Client: What is the target, and where does the binder sit?

Consultant: It is chorismate mutase from an Alphaproteobacteria bacterium, possibly one domain of it. The site is a helical surface of mixed polar and nonpolar residues. All structures and binding outcomes here are computed, not measured.

Client: Here is the target: MKELTPLRKKIDALDDQIIDLLGQRLGIIHEVSVIKAQQDIAPVLEDRVIQVRERAVQRAVALGYDADFIRGLYQDLIDYSCHVEQSYKDKNNKALHIQKDQA

And the starting 89-residue minibinder: GKSRKEKLAEFGIEFIRIAIANARRPPEELREIMLDAADELAEELGGGTDPTYLAFRDALKREIRKRGAVTAFEARELAVLVVIELAAQ

The two are predicted to dock like this:
């Protein structure tokens, strides 16, 4: 349908930008993981998770978006990021433990 | 001078930032960009003579060369994993 094609292209372009931003966000998680691997930093705190999610919700409400939708979306983003970060923490802990046992 | 740990974090973060900046490149092209980036960072950060930066460069290039293409996610992940491995040595 010709009327919908330009709008579908605009949505595709916005979706590409959303994916690009998600990639940049995950890239920052990789930078954080490098720092944590070097500094023996404590595990990700639940307080930080709540802060990130509720900050997004507060901004979304100010813009007129549905709070429950944004809370769910950001919880999924945070869960994935924490999973990625935890996998590197597990590998780092194994590497440090093996080093101590071999000393 | 910078500690070995500081050098590893510095190199890893700069490598990750290059991958972020080039994330839209086709994975075959990104592979070549990231191989070049490893060489360029070792030169820029340590004049091509610092053994920590050279070890990082060599480890990254070894892992990337095993692949015909690399995505931005894979490049960033490799930087984290190499930091972990080298820090344990």
């Amino acid at each position: 349908m010709k009327e919908l094609t330009p709008l579908r292209k605009k949505i595709d372009a916005l979706d590409d930008q959303i994916i690009d931003l998600l990639g940049q966000r995950l890239g920052i998680i990789h930078e954080v993981s490098v720092i944590k691997a070097q500094q023996d930093i404590a595990p990700v705190l639940e307080d930080r998770v709540i802060q990130v999610r509720e900050r997004a919700v507060q901004r979304a409400v100010a813009l007129g978006y549905d709070a429950d939708f944004i809370r769910g979306l950001y919880q999924d983003l945070i869960d994935y990021s924490c999973h990625v970060e935890q996998s590197y923490k597990d590998k780092n802990n194994k590497a440090l433990h093996i080093q101590k046992d071999q000393a | 001078g910078k500690s070995r740990k500081e050098k590893l974090a510095e190199f890893g973060i700069e490598f990750i930032r290059i991958a972020i900046a080039n994330a839209r490149r086709p994975p075959e092209e990104l592979r070549e960009i990231m191989l070049d980036a490893a060489d360029e960072l070792a030169e820029e950060l340590g004049g091509g003579t610092d053994p920590t930066y050279l070890a990082f460069r060599d480890a990254l290039k070894r892992e990337i060369r095993k692949r015909g293409a690399v995505t931005a996610f894979e490049a960033r992940e490799l930087a984290v994993l190499v930091v972990i491995e080298l820090a344990a040595q």

Consultant: That is our first baseline. Mainly through helices 1 and 4, it meets the target's Asp20 to Gln38 stretch and the region around target Tyr88.

Client: The first round is R24N with V83M. The binder's loop residue Arg24 forms a salt bridge with target Asp20, and its Val83, on helix 4, lies against target Val34 and Gln38. Before I order this pair, does it hurt binding?

Consultant: Yes, predicted binding suffers badly, and no reliable complex emerges. Asparagine lacks the charge for that bridge, though either edit could be responsible.

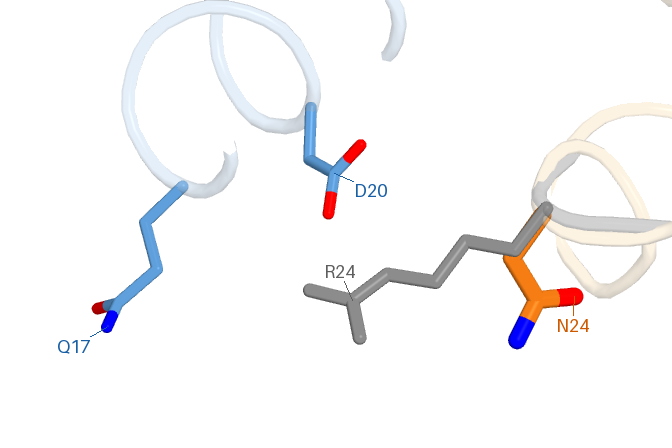
R24N overlaid on the earlier pose near target Gln17 and Asp20, with the old side chain gray, the new one orange and target residues blue. Here and below, any dashes link polar atoms that lie close in one sampled model; a bond that most other predictions lack is treated as absent in the text.

Client: On helix 4, Arg76 touches target Gly27 and hydrogen-bonds to His30, while binder Glu77 hydrogen-bonds to target Tyr88. Is the binder worse after R76K and E77Q?

Consultant: Yes, it is predicted to bind far worse, with no trustworthy placement. These look conservative, but lysine changes the hydrogen-bonding geometry and glutamine removes a charge.

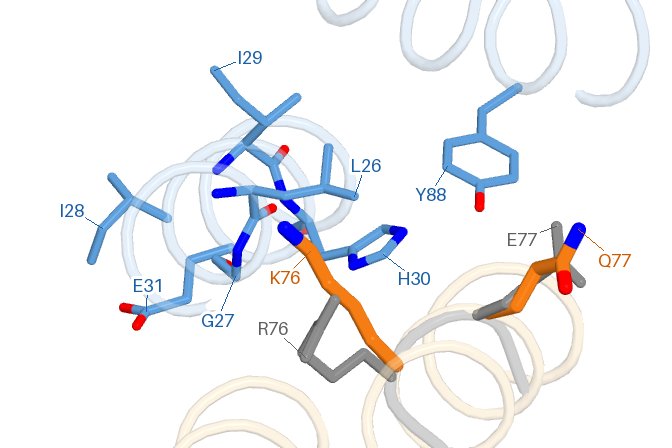
R76K and E77Q overlaid on the earlier pose near target Gly27, His30 and Tyr88.

Client: Could R76M alone, replacing that arginine beside target Gly27 and His30, give a tighter hold?

Consultant: Yes, a tighter predicted hold, making this the baseline. Met76 lies against target Leu26 and His30, and binder Ile16 reaches target Gly27. Nonpolar packing seems to outweigh the lost hydrogen bonds to target His30 and Tyr88.

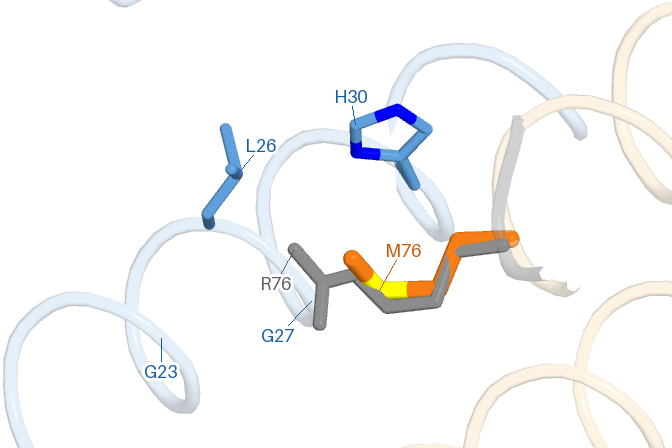
R76M with target Gly23, Leu26, Gly27 and His30.

Client: Binder Ile20, on helix 1, rests on target Gln24 and Gly27. What's the verdict on I20R?

Consultant: Unfavourable, with weaker predicted binding. Arg20 keeps Gln24 and bridges to target Glu31, but leaves Gly27. The bridge may add little because binder Arg17 already pairs with Glu31.

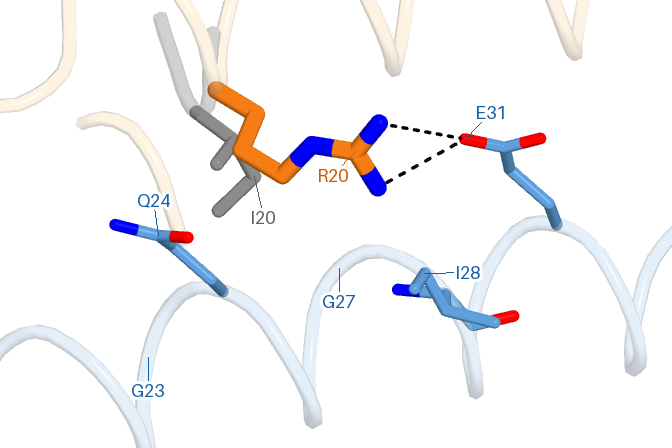
I20R with target Gln24, Gly27 and Glu31.

Client: Next come I20T, again beside target Gln24 and Gly27, and M76R, replacing the methionine on target Leu26 and His30. Do they hurt?

Consultant: No, they are predicted to help, and become the baseline. Thr20 touches Gln24, and Arg76 regains its His30 hydrogen bond, though contacts from binder Ile84 to target Lys91 and binder Ala88 to target Ala95 go. Only Thr20 now differs from the start, so it appears useful, perhaps because a small polar group suits Gln24.

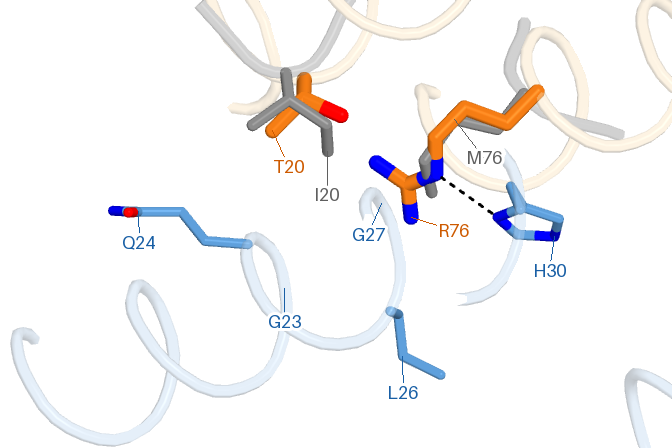
M76R and I20T with target Gln24, Leu26, Gly27 and His30.

Client: Thr20 touches target Gln24, and Val83 touches target Val34 and Gln38. Is the binder worse after T20R and V83F?

Consultant: No, it is expected to bind about the same, so the baseline stays. Arg20 hydrogen-bonds to Gln24 and bridges to target Glu31, while Phe83 adds target Ala37. Since Arg20 was unfavourable earlier, a loss and a gain may be cancelling.

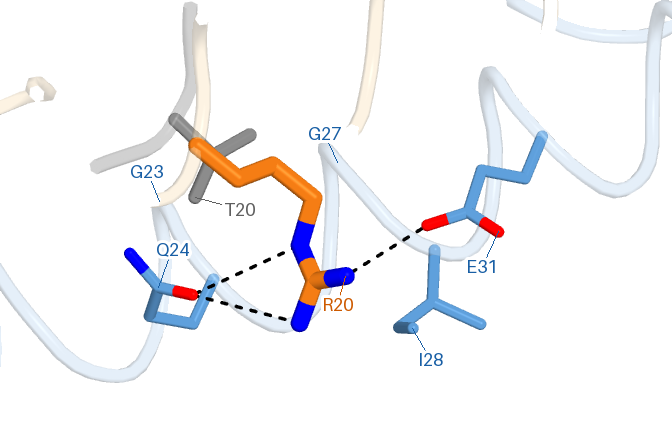
T20R with target Gln24, Gly27, Ile28 and Glu31.

Client: In this baseline, Glu77 hydrogen-bonds to target Tyr88 and pairs with target Lys91. Could E77K tighten the hold?

Consultant: No, the predicted hold is far looser, with no dependable binding mode. Reversing the charge probably turns attraction to Lys91 into repulsion.

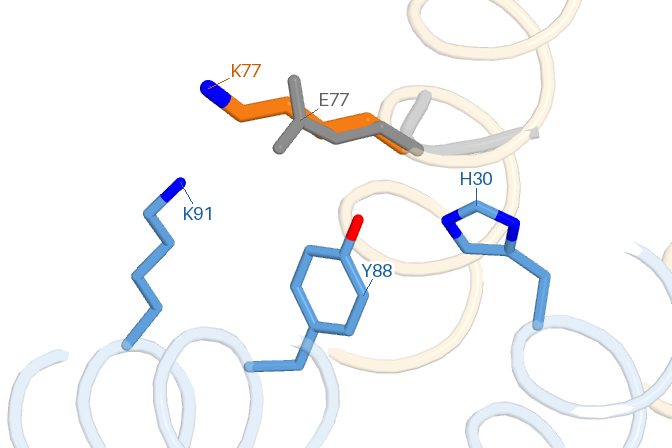
E77K overlaid on the earlier pose near target His30, Tyr88 and Lys91.

Client: What's the verdict on R76M with V83P? Arg76 meets target Gly27 and His30, and Val83 meets target Val34 and Gln38.

Consultant: Strongly unfavourable in the prediction. Met76 keeps both neighbours without the hydrogen bond, but Pro83 only grazes Gln38, and binder Glu77 and Ile84 stop packing against target Tyr88. Methionine helped before, so I suspect proline distorts helix 4.

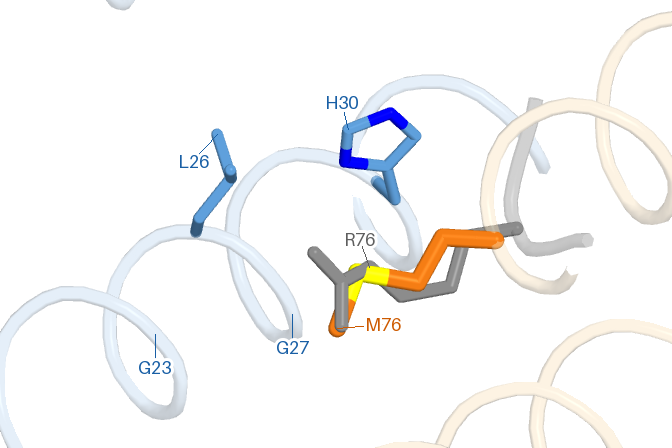
R76M with target Gly23, Leu26, Gly27 and His30.

Client: Arg17, on helix 1, bridges to target Glu31, and Glu77 engages target Tyr88 and Lys91. Before I order R17Y with E77Q, does the pair hurt?

Consultant: Yes, predicted binding suffers severely, leaving the binder's position uncertain. Each edit removes a salt-bridging charge, so either or both could be the cause.

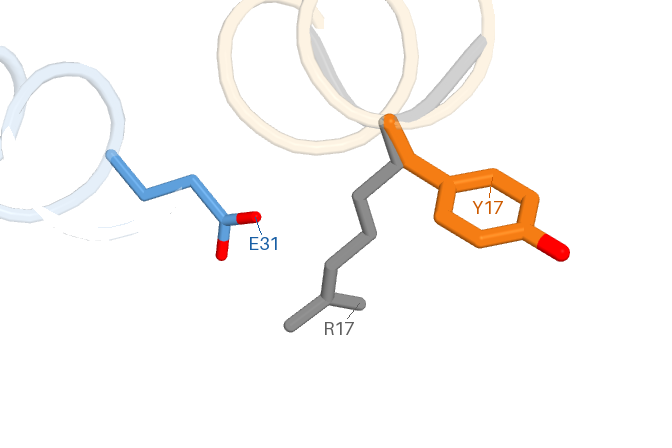
R17Y overlaid on the earlier pose near target Glu31.

Client: Ala9, on helix 1, just brushes target Val34 and Gln38, and binder Ala88, ending helix 4, brushes target Leu96 and Gln99. Is the binder worse after A9Q and A88T?

Consultant: No, predicted binding is about the same, and the baseline stands. Gln9 rests on target Val34 and Ile35, while Thr88 meets Leu96 and makes a backbone hydrogen bond with Gln99. Contacts at these edges may simply add little.

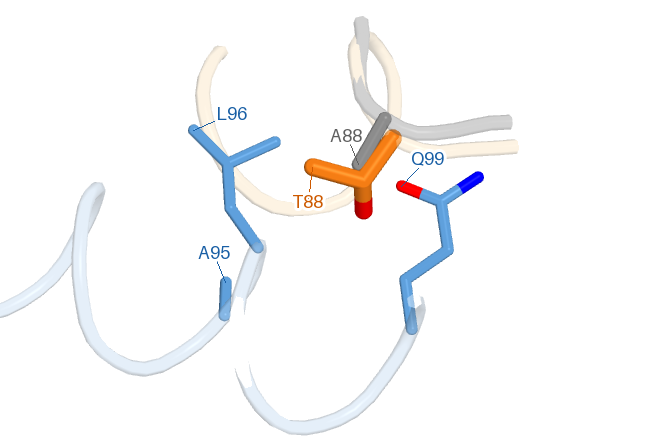
A88T with target Ala95, Leu96 and Gln99.

Client: Could R24Y with E77S tighten the hold? Arg24 pairs with target Asp20, and Glu77 with target Lys91 and Tyr88.

Consultant: No, the modelled hold is much looser. Neither new residue keeps a steady contact, and the binder shifts, losing its hydrogen bond to target His30 and packing on Gln38. The two charges may help keep the helices aligned.

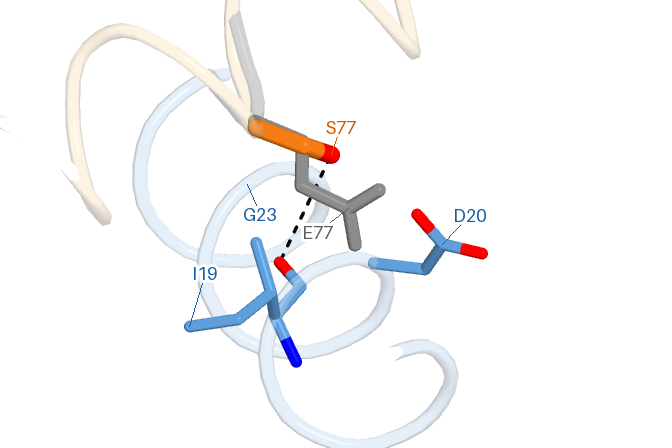
E77S, with the old binder overlaid on the new pose, near target Ile19, Asp20 and Gly23.

Client: Leu8, on helix 1, skims target Gln38, and Leu81, on helix 4, lies against target Lys91. What's the verdict on L8Q with L81D?

Consultant: Unfavourable, with weaker predicted binding, although Gln8 hydrogen-bonds to Gln38 and Asp81 bridges to Lys91. The contacts don't explain it, but exposed polar pairs may not repay the loss of leucine packing.

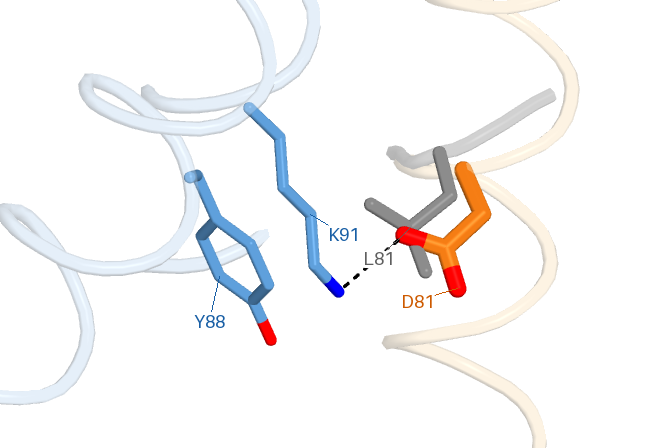
L81D with target Tyr88 and Lys91.

Client: Phe73, on helix 4, sits against target His30 and Val84, and Leu81 against target Lys91. Do F73L and L81I hurt?

Consultant: Yes, predicted binding suffers greatly. Both new side chains barely reach the target, and despite gains near the end of helix 4, Arg76 loses its hydrogen bond to target His30. Shape seems to matter as well as hydrophobicity.

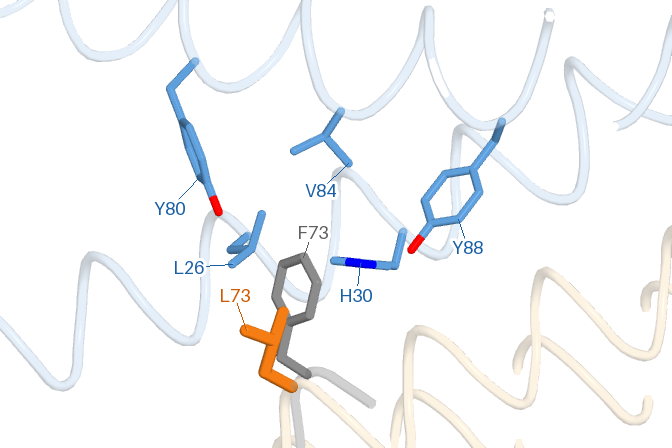
F73L with target Leu26, His30, Val84 and Tyr88.

Client: Ile16, on helix 1, covers target Gly27, His30 and Glu31, and Phe73 meets target His30 and Val84. Is the binder worse after I16H and F73V?

Consultant: Yes, far worse by prediction, with no convincing complex. One edit adds polarity and the other removes a ring, so together they plausibly spoil the packing around His30.

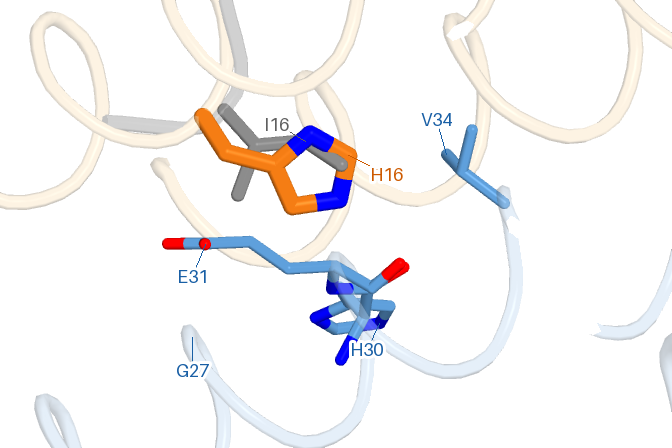
I16H overlaid on the earlier pose near target Gly27, His30 and Glu31.

Client: Could R17I alone, replacing the arginine paired with target Glu31, give a tighter hold?

Consultant: No, a far looser predicted hold, and the binder finds no clear position. This single edit isolates Arg17 as important, most likely for its salt bridge.

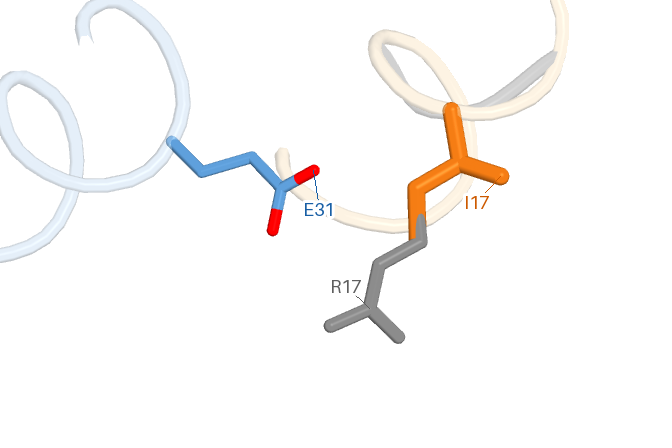
R17I overlaid on the earlier pose near target Glu31.

Client: What's the verdict on R76L with E77L? Arg76 hydrogen-bonds to target His30, and Glu77 engages target Tyr88 and Lys91.

Consultant: Very unfavourable, with no reliable predicted complex. Position 76 has accepted nonpolar methionine, so losing Glu77 is the likelier cause.

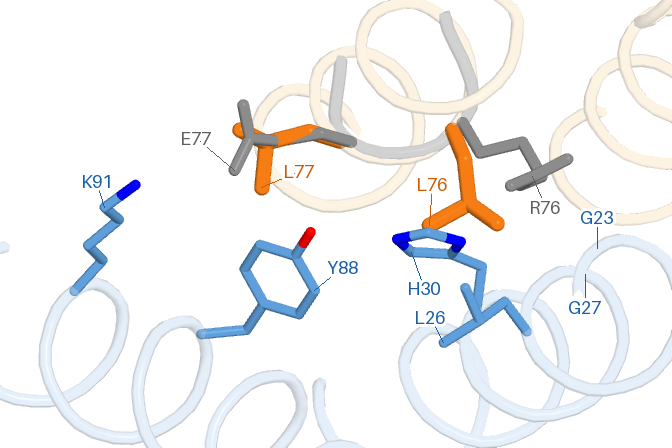
R76L and E77L overlaid on the earlier pose near target His30, Tyr88 and Lys91.

Client: Ile13, on helix 1, touches target Glu31, Val34 and Ile35, and Ile84, on helix 4, touches target Ala37, Tyr88 and Asn92. Before I order I13R with I84E, do they hurt?

Consultant: Yes, predicted binding drops sharply. Arg13 keeps its neighbours and bridges to Glu31, while Glu84 hydrogen-bonds to Asn92 but leaves Tyr88. Partly burying charges probably costs more than these bonds return.

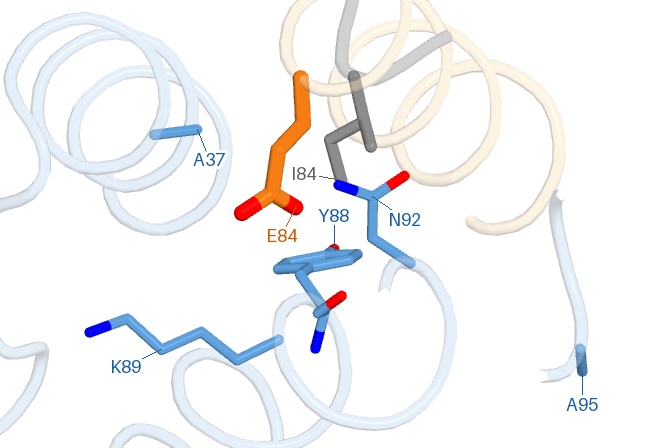
I84E with target Ala37, Tyr88 and Asn92.

Client: Arg76 meets target Gly27 and His30, and Val83 meets target Val34 and Gln38. Is the binder worse after R76W and V83F?

Consultant: No, it is predicted to bind better, and becomes the baseline. Trp76 spreads over target Gly23, Leu26, Gly27 and His30, and Phe83 adds target Ala37. Glycines and alanine likely leave room for broad rings, though neither edit can take sole credit.

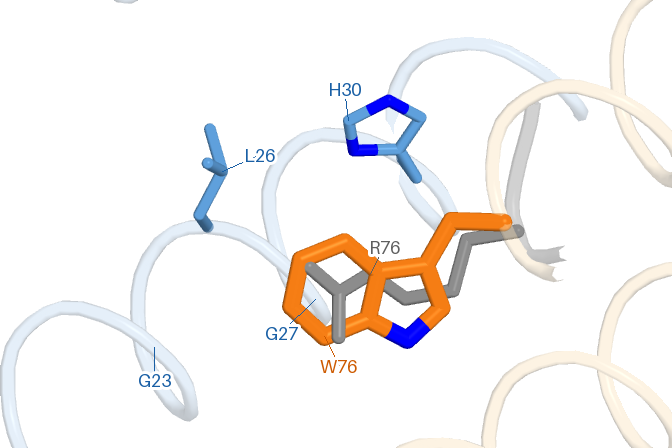
R76W with target Gly23, Leu26, Gly27 and His30.

Client: Ala9 now touches target Gln38, and Arg17 still pairs with target Glu31. Could A9L with R17Q tighten the hold?

Consultant: No, the predicted hold is much looser, with no settled placement. Losing Arg17's charge could suffice, as R17I suggests, so Leu9's effect is unknown.

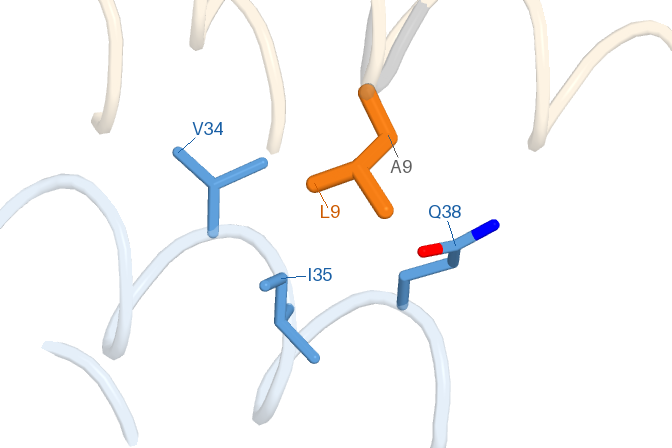
A9L overlaid on the earlier pose near target Val34, Ile35 and Gln38.

Client: Which design comes out best?

Consultant: The one carrying I20T, R76W and V83F, with a confidently modelled interface and far better predicted binding than the start: GKSRKEKLAEFGIEFIRIATANARRPPEELREIMLDAADELAEELGGGTDPTYLAFRDALKREIRKRGAVTAFEAWELAVLVFIELAAQ

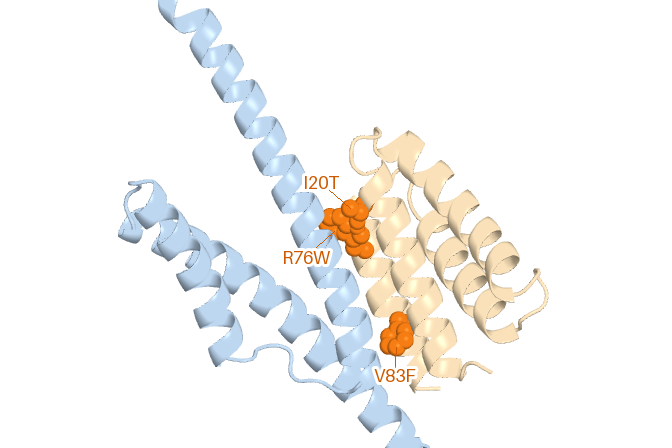
The final complex, with the target pale blue, the binder pale orange and side chains that differ from the start as orange spheres.

Client: So what does this target want from a binder?

Consultant: The predictions favour nonpolar packing flanked by specific charges. On the binder, that means Trp76 over the target's glycines and His30, together with Phe83 over Val34 and Ala37, and small, polar Thr20 by target Gln24. They favour keeping binder Ile13, Ile16, Phe73, Leu81 and Ile84, although these were changed only in paired edits.

Among the charges, single edits support binder Arg17 facing target Glu31, and Glu77 near target Tyr88 and Lys91. Arg24 opposite target Asp20 looks useful too, on weaker evidence. The predictions argue against removing those charges, putting proline in helix 4, or trading hydrophobic packing for extra salt bridges.